Engineer: The target is Skt5p from Rhizophagus irregularis, with this sequence: MGTEFSKTNIPDRDTDTINTKNCLYCNKPFEELWCKKCINSFEKSTENGDQEAMFNLANCYKNGKGTEKNLIKALHWFEKAAEKDHIDAMFNSAVCYRNGEGTEKNFEKAFHWYHKAA

The starting design is a 72-residue minibinder: MENDFDKLLAKLAKKFKNNPRMKKKVLKFFEKIDEVEEFIVELGDEKFKLEFDDGDPELAELFKELIKKLKQ

Folding the sequences together gives this model.
Amino acid sequence: MGTEFSKTNIPDRDTDTINTKNCLYCNKPFEELWCKKCINSFEKSTENGDQEAMFNLANCYKNGKGTEKNLIKALHWFEKAAEKDHIDAMFNSAVCYRNGEGTEKNFEKAFHWYHKAA
Amino acid sequence: MENDFDKLLAKLAKKFKNNPRMKKKVLKFFEKIDEVEEFIVELGDEKFKLEFDDGDPELAELFKELIKKLKQ
């Protein structure tokens, strides 16, 4: 009955998460393990095709929550979720292409994602 | 609300996806609104408002045409 926390014994000592009090994305108090659990859980769920986890991970990269802000990775995960019919991810992908966030501006791709979101 | 403006853009894209002439106008609209920093779009039944600070008459005409065609 393994428990509880031995699997999380310090895979990556990220000091940025050690100093935060609340997870802004999950809106729960940050503890070092809890913040890493959120990110690790999303990453594992994306391996299973979970489009909501992909969308959540994209927002983490977009806003720098539990990771460094990275708009290129944010768009990557928004598009992965959108390819799995996640509506909000379609809108976010369209906005990224229209505004050039994490990509060069591309109005054709923005049109594509707006059309699919409709 | 994921932004009523984005919903308008989605409706335009869906309406005109198979109309190359109108799609070209929608793409031009995307480009023109990217150059405008502030505007207000209301999609109520009473009327549409799109305010452009410097009075871009091309954008205003394009918006009016797109909205008219969207309602057809």

Analyst: All structures and effects discussed here come from computation, not from experiment.

Engineer: If E31V goes into the binder, is the complex with the target more or less stable?

Analyst: Far less stable, by prediction. E31, in the binder's second helix, rests against the target's F107. With valine there, the model finds no convincing way to dock the binder, so there are no new contacts to compare. Valine is short and branched near the backbone, and may suit the helix and reach the ring less well. The starting sequence remains the working design.

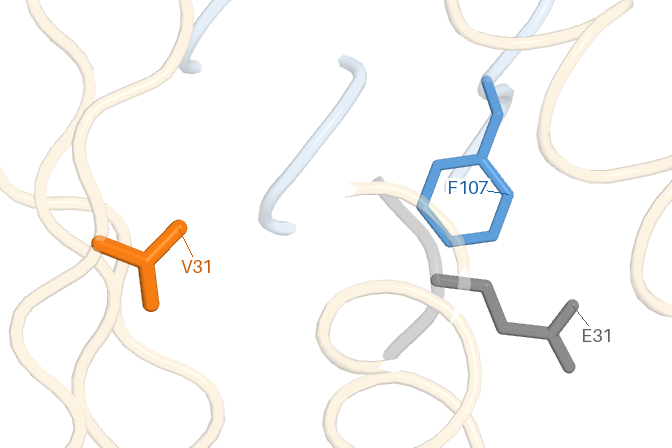
E31V near the target's F107, with the variant laid onto the earlier design's pose, the old side chain gray, the new one orange and the target's residues blue. Dashes in these pictures mark polar contacts in a single prediction; the text goes by what most predictions agree on, which may be fewer bonds.

Engineer: Does the L50V variant bind less or more avidly than the working design?

Analyst: Less avidly, the model says. Position 50 is in the binder's second strand, where neither side chain keeps contact with the target. Elsewhere, the binder's I33 gains contact with the target's R98, while its D34 loses a salt bridge to the target's K105. The smaller side chain may alter the binder's internal packing and shift the interface indirectly. Leucine stays.

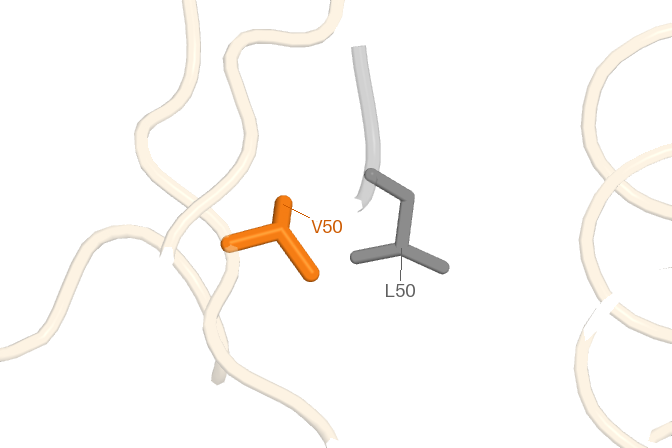
L50V, with the old binder laid onto the new pose and no target residue close enough to draw.

Engineer: If E2P, V26L and D53K are made together, does binding suffer?

Analyst: No, it is predicted to improve. In the binder's opening loop, E2 has no lasting contact, whereas proline lies against the target's F91, a natural pairing of nonpolar rings. In the second helix, leucine keeps valine's contact with the target's F111 and is generally the better helix former. Loop position 53 stays clear of the target, and the binder's I33 now reaches the target's R98. The credit can't be divided among the replacements, and all three enter the working design.

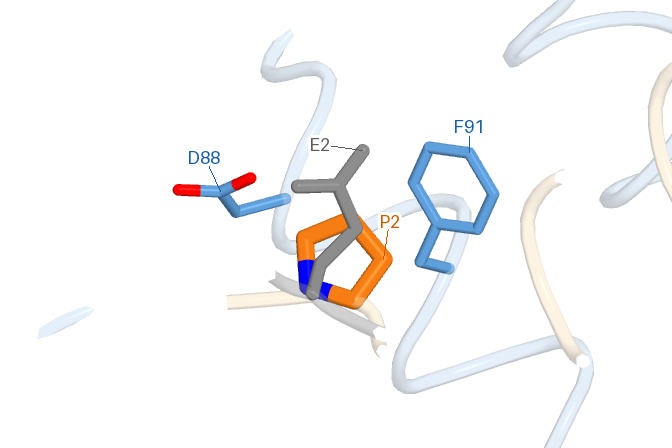
E2P, with the target's D88 and F91.

Engineer: Is binding lost with L9P, K17A and D45E?

Analyst: Yes, predicted binding declines steeply. L9, in the binder's first helix, touches the target's R98 and Y114, and proline keeps only Y114. The binder's D6 also loses its contacts with the target's F91 and Y114, including the hydrogen bond to the tyrosine. In the loops, A17 meets the target's H115 as lysine does, and position 45 stays away from the interface. Proline distorting the helix is a plausible cause, though it isn't tested alone. None of these is kept.

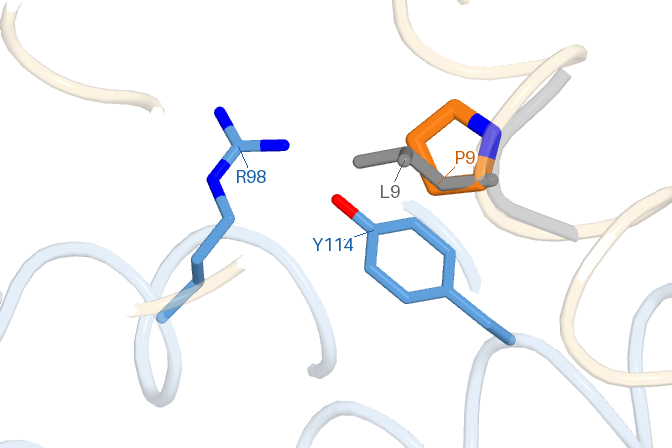
L9P, with the target's R98 and Y114.

Engineer: After A10V, does the binder attach better than before?

Analyst: No, it is expected to attach far less well. A10, in the first helix, sits against the target's F91, Y114 and A118. Valine keeps these and adds the target's A117, so lost contacts aren't the explanation. I infer that the space is too snug for a branched side chain, and that touching more of the target needn't mean fitting it better. Alanine stays.

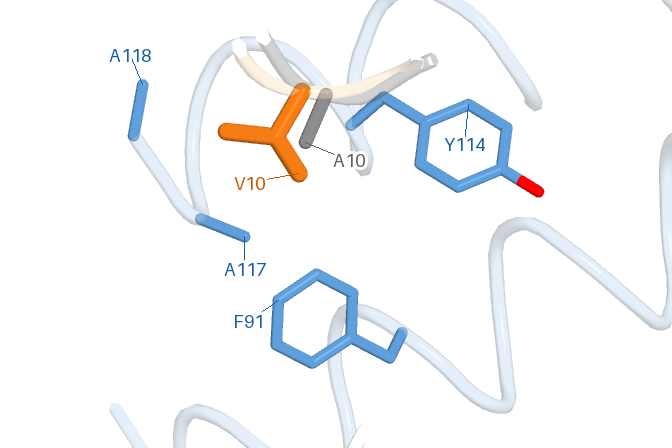
A10V, with the target's F91, Y114, A117 and A118.

Engineer: Estimate whether L9W improves, impairs or maintains binding.

Analyst: It likely impairs it. Tryptophan keeps leucine's contact with the target's Y114 but not with R98. In the binder's second helix, F30 also loses the target's A110, and I33 loses R98. The bulky ring may be nudging its neighbours out of place. The working design keeps leucine.

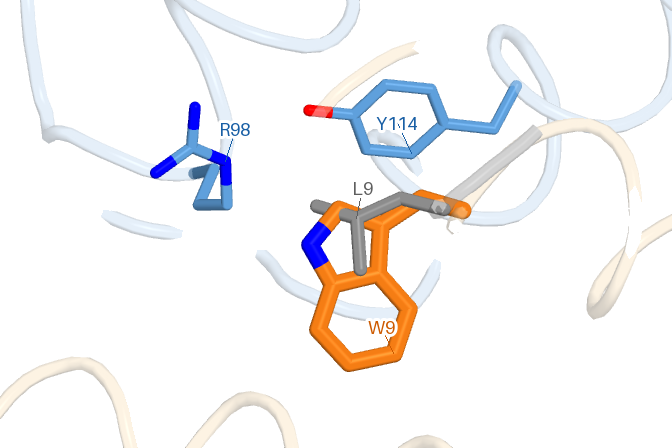
L9W, with the target's R98 and Y114.

Engineer: With D34S, is the complex more or less stable?

Analyst: More stable, as modelled. D34, in the second helix, forms a salt bridge with K105 in a target loop. Serine gives up the charge pairing but nestles against that lysine and hydrogen bonds to it, including through the backbone. The binder's L9 slips away from the target's R98, yet the balance is favorable. A small hydroxyl side chain may fit this loop more closely than a carboxylate, with less cost in shedding water. S34 joins the working design.

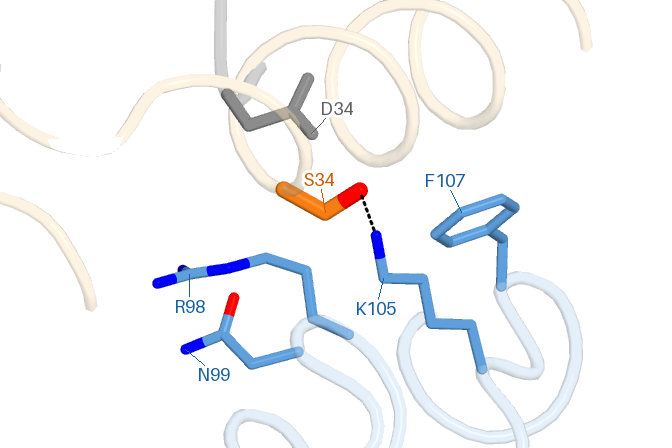
D34S, with the target's R98, N99, K105 and F107.

Engineer: Does the E61K variant bind less or more avidly than that?

Analyst: About equally avidly, in the prediction. Position 61 is in the binder's third helix, and neither glutamate nor lysine engages the target, which probably explains why reversing the charge matters so little. It isn't carried forward.

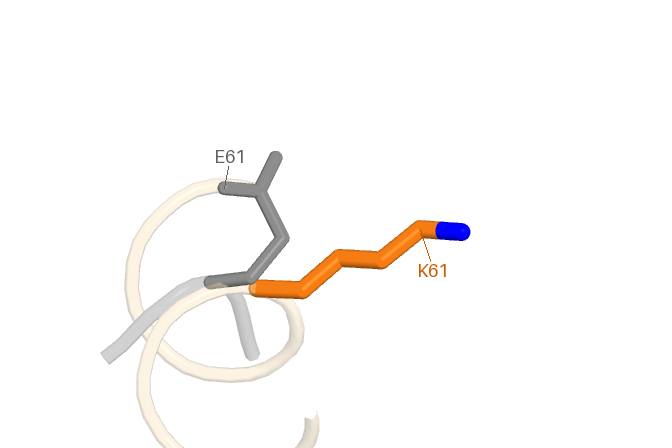
E61K, with no target residue close enough to draw.

Engineer: If L9K is made, does binding suffer?

Analyst: Yes, computed binding suffers badly. Lysine touches the target's Y114 as leucine does, but brings a positive charge close to the target's R98. The binder's A10 loses Y114, and although its S34 gains contact with the target's R98 and F107, that doesn't compensate. Repulsion from the arginine is the likely problem. Leucine remains.

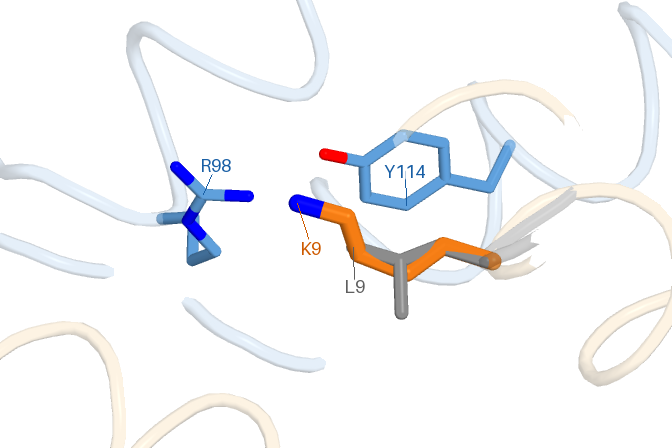
L9K, with the target's R98 and Y114.

Engineer: Is binding lost with P2L, A10V and E31R together?

Analyst: Yes, a large decline is predicted, and no reliable bound arrangement emerges. In the working design, P2 meets the target's F91, A10 meets F91, Y114 and A118, and E31 meets F107. A10V is very damaging alone and could account for this, so little can be concluded about the other replacements. All are left out.

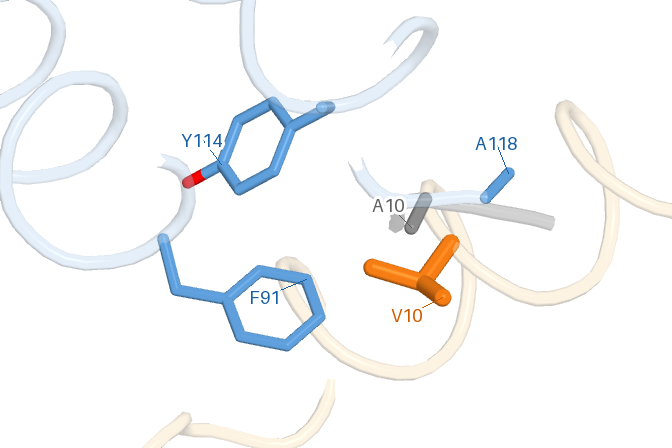
A10V, with the target's F91, Y114 and A118.

Engineer: After R21E, does the binder attach better?

Analyst: No, it is expected to attach about as before. Position 21 belongs to the second helix, but neither arginine nor glutamate makes sustained contact with the target, so its charge seems unimportant to the interface. The working design is unchanged.

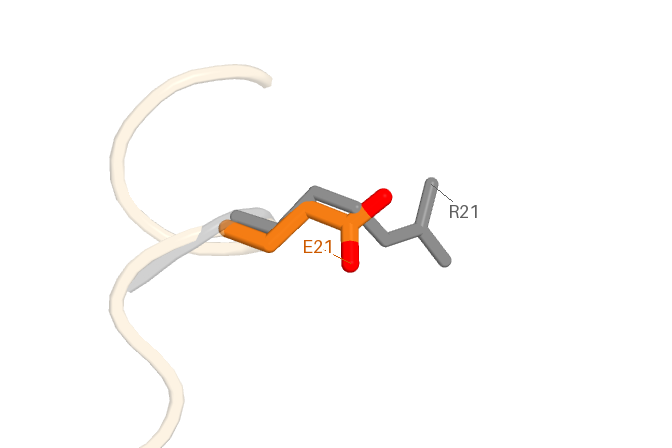
R21E, with no target residue close enough to draw.

Engineer: Estimate whether D6A improves, impairs or maintains binding.

Analyst: It likely maintains it. D6, in the first helix, touches the target's F91 and Y114, hydrogen bonds to Y114 and forms a salt bridge with R98. Alanine retains only F91, and the binder's A10 loses Y114 too. The contacts don't explain so little change. Perhaps those polar bonds barely repay the cost of taking aspartate out of water, or alanine's liking for helices offsets their loss. With no gain, D6 stays.

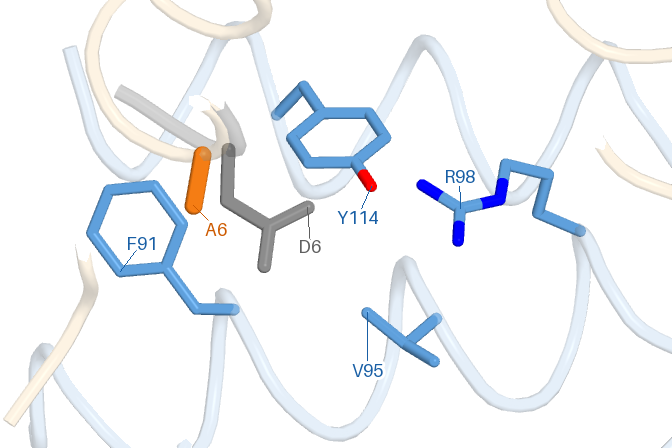
D6A, with the target's F91, V95, R98 and Y114.

Engineer: If L9H, A10N and K23V go in, is the complex more or less stable?

Analyst: Much less stable by prediction, and the binder can't be placed with any certainty. Beforehand, L9 touches the target's Y114, A10 fits against F91, Y114 and A118, and K23, in the second helix, lies against F111 and forms a salt bridge with E108. Valine can't make that bridge, and asparagine puts a larger, polar group in alanine's tight spot. Any of the three could contribute, and none is adopted.

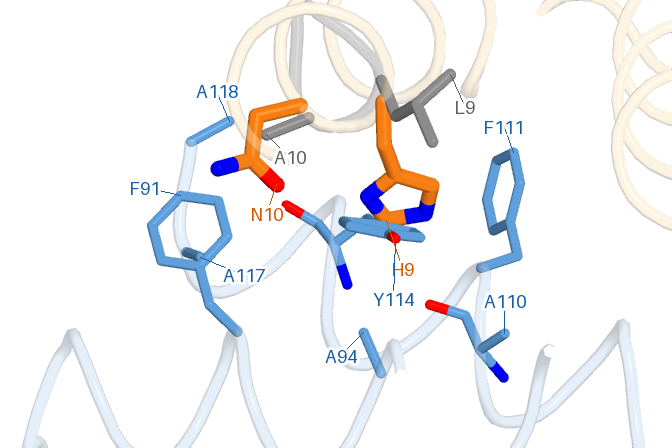
L9H and A10N, with the variant laid onto the earlier design's pose, among the target's F91, A94, A110, F111, Y114, A117 and A118.

Engineer: Does the E31K variant bind less or more avidly than the working design?

Analyst: The model has it binding about as avidly. Lysine leans against the target's F107 just as glutamate does. Set beside valine's poor showing, this suggests that a long, helix-friendly side chain matters more here than the sign of its charge. Glutamate is retained.

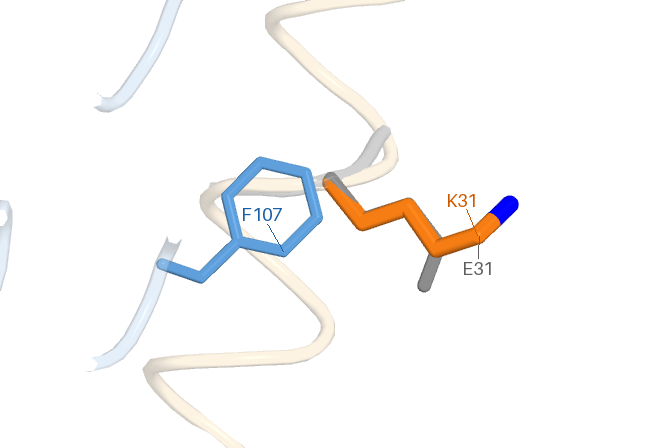
E31K, with the target's F107.

Engineer: If M1Q, F30V and S34D are made, does binding suffer?

Analyst: Yes, it is predicted to suffer greatly. F30, in the second helix, spans the target's R98, F107, A110, F111 and Y114, while valine reaches only R98 and F107. D34 trades serine's hydrogen bonds to the target's K105 for the salt bridge, undoing an earlier gain. At the binder's tip, M1 grazes the target's D88 and glutamine doesn't, while the binder's F5 picks up R98. Removing a large ring from that aromatic patch probably costs a lot, but its share isn't isolated. The set is discarded.

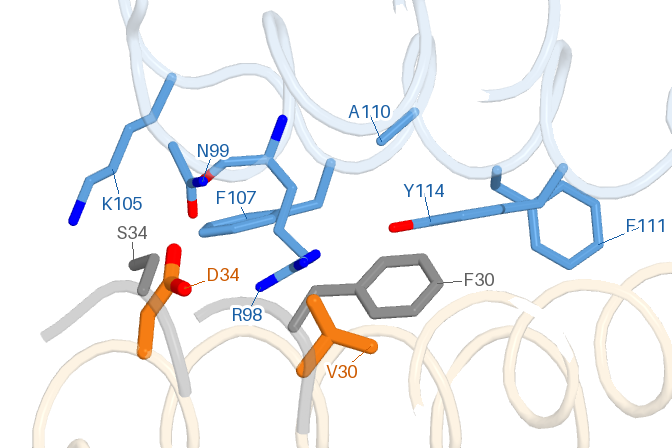
F30V and S34D, with the target's R98, N99, K105, F107, A110, F111 and Y114.

Engineer: Is binding lost with L9Y, L26M and E31S?

Analyst: Yes, modelled binding falls sharply. Y9 keeps the target's Y114 and adds R98, M26 still meets F111, and S31 still meets F107. The losses lie elsewhere: the binder's A10 leaves Y114, F30 leaves the target's A110, and S34 loses its backbone hydrogen bond to K105. Tryptophan at position 9 also parts F30 from A110, so bulk there is a suspect, as is the short side chain at 31. Neither is established, and the working design stands.

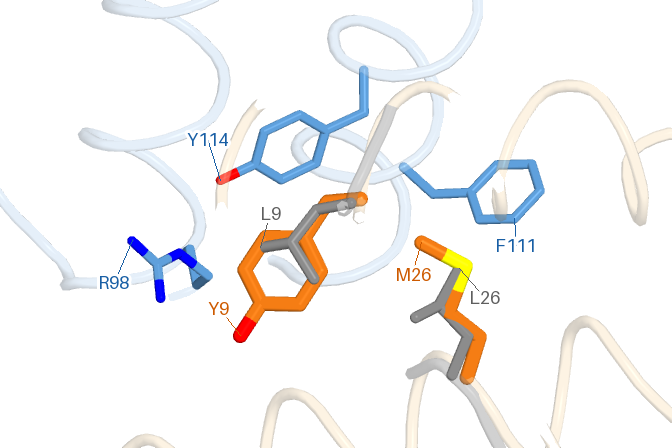
L9Y and L26M, with the target's R98, F111 and Y114.

Engineer: After L9E, does the binder attach better?

Analyst: No, the prediction is about as before. Where leucine only touches the target's Y114, glutamate also hydrogen bonds to it and forms a salt bridge with R98, and the binder's S34 gains contact with R98. However, the binder's D6 loses its own bridge to R98 and its hold on Y114. Glutamate seems to take over aspartate's role without adding to it, so it isn't kept.

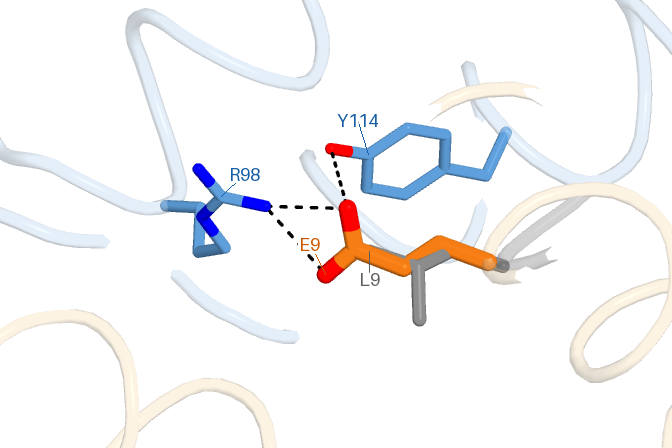
L9E, with the target's R98 and Y114.

Engineer: Which design is best overall?

Analyst: The one carrying E2P, V26L, D34S and D53K. It is predicted to bind better than the start, with a confidently modelled interface: MPNDFDKLLAKLAKKFKNNPRMKKKLLKFFEKISEVEEFIVELGDEKFKLEFKDGDPELAELFKELIKKLKQ

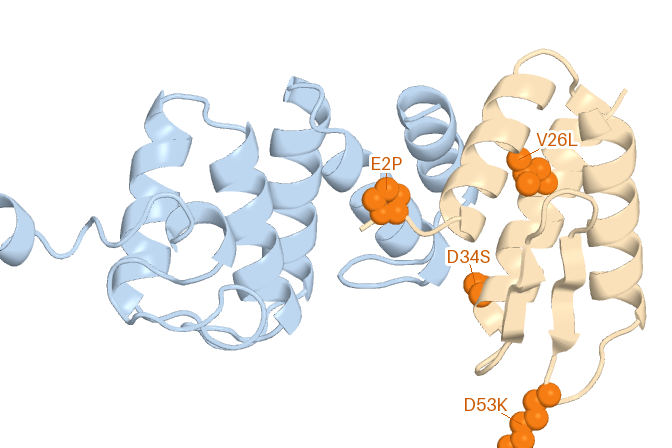
The whole final complex, with the target pale blue, the binder pale orange and the side chains that differ from the start as orange spheres.

Engineer: What does this target want from a binder?

Analyst: The predictions favor close nonpolar packing by the binder's first two helices against the target's F91, F107, F111 and Y114. On the binder, that means a large aromatic at 30, flanked by L26 and L27, and small alanines at 10 and 13, although of these only position 10 is tested alone. P2 adds contact with F91, but its benefit is seen only together with L26 and K53.

Around that core, the predictions favor serine over aspartate at 34, beside the target's K105, and a long side chain of either charge at 31. Position 9 accepts leucine or glutamate. The binder's K23 pairs with the target's E108, and D6 with R98, though D6 appears dispensable. Charge reversals at 21 and 61, away from the interface, change little.

The things to avoid are valine at 10 or 31, a positive charge or tryptophan at 9, and probably proline in the first helix or a smaller residue at 30. Even trimming L50, which doesn't touch the target, is predicted to weaken binding.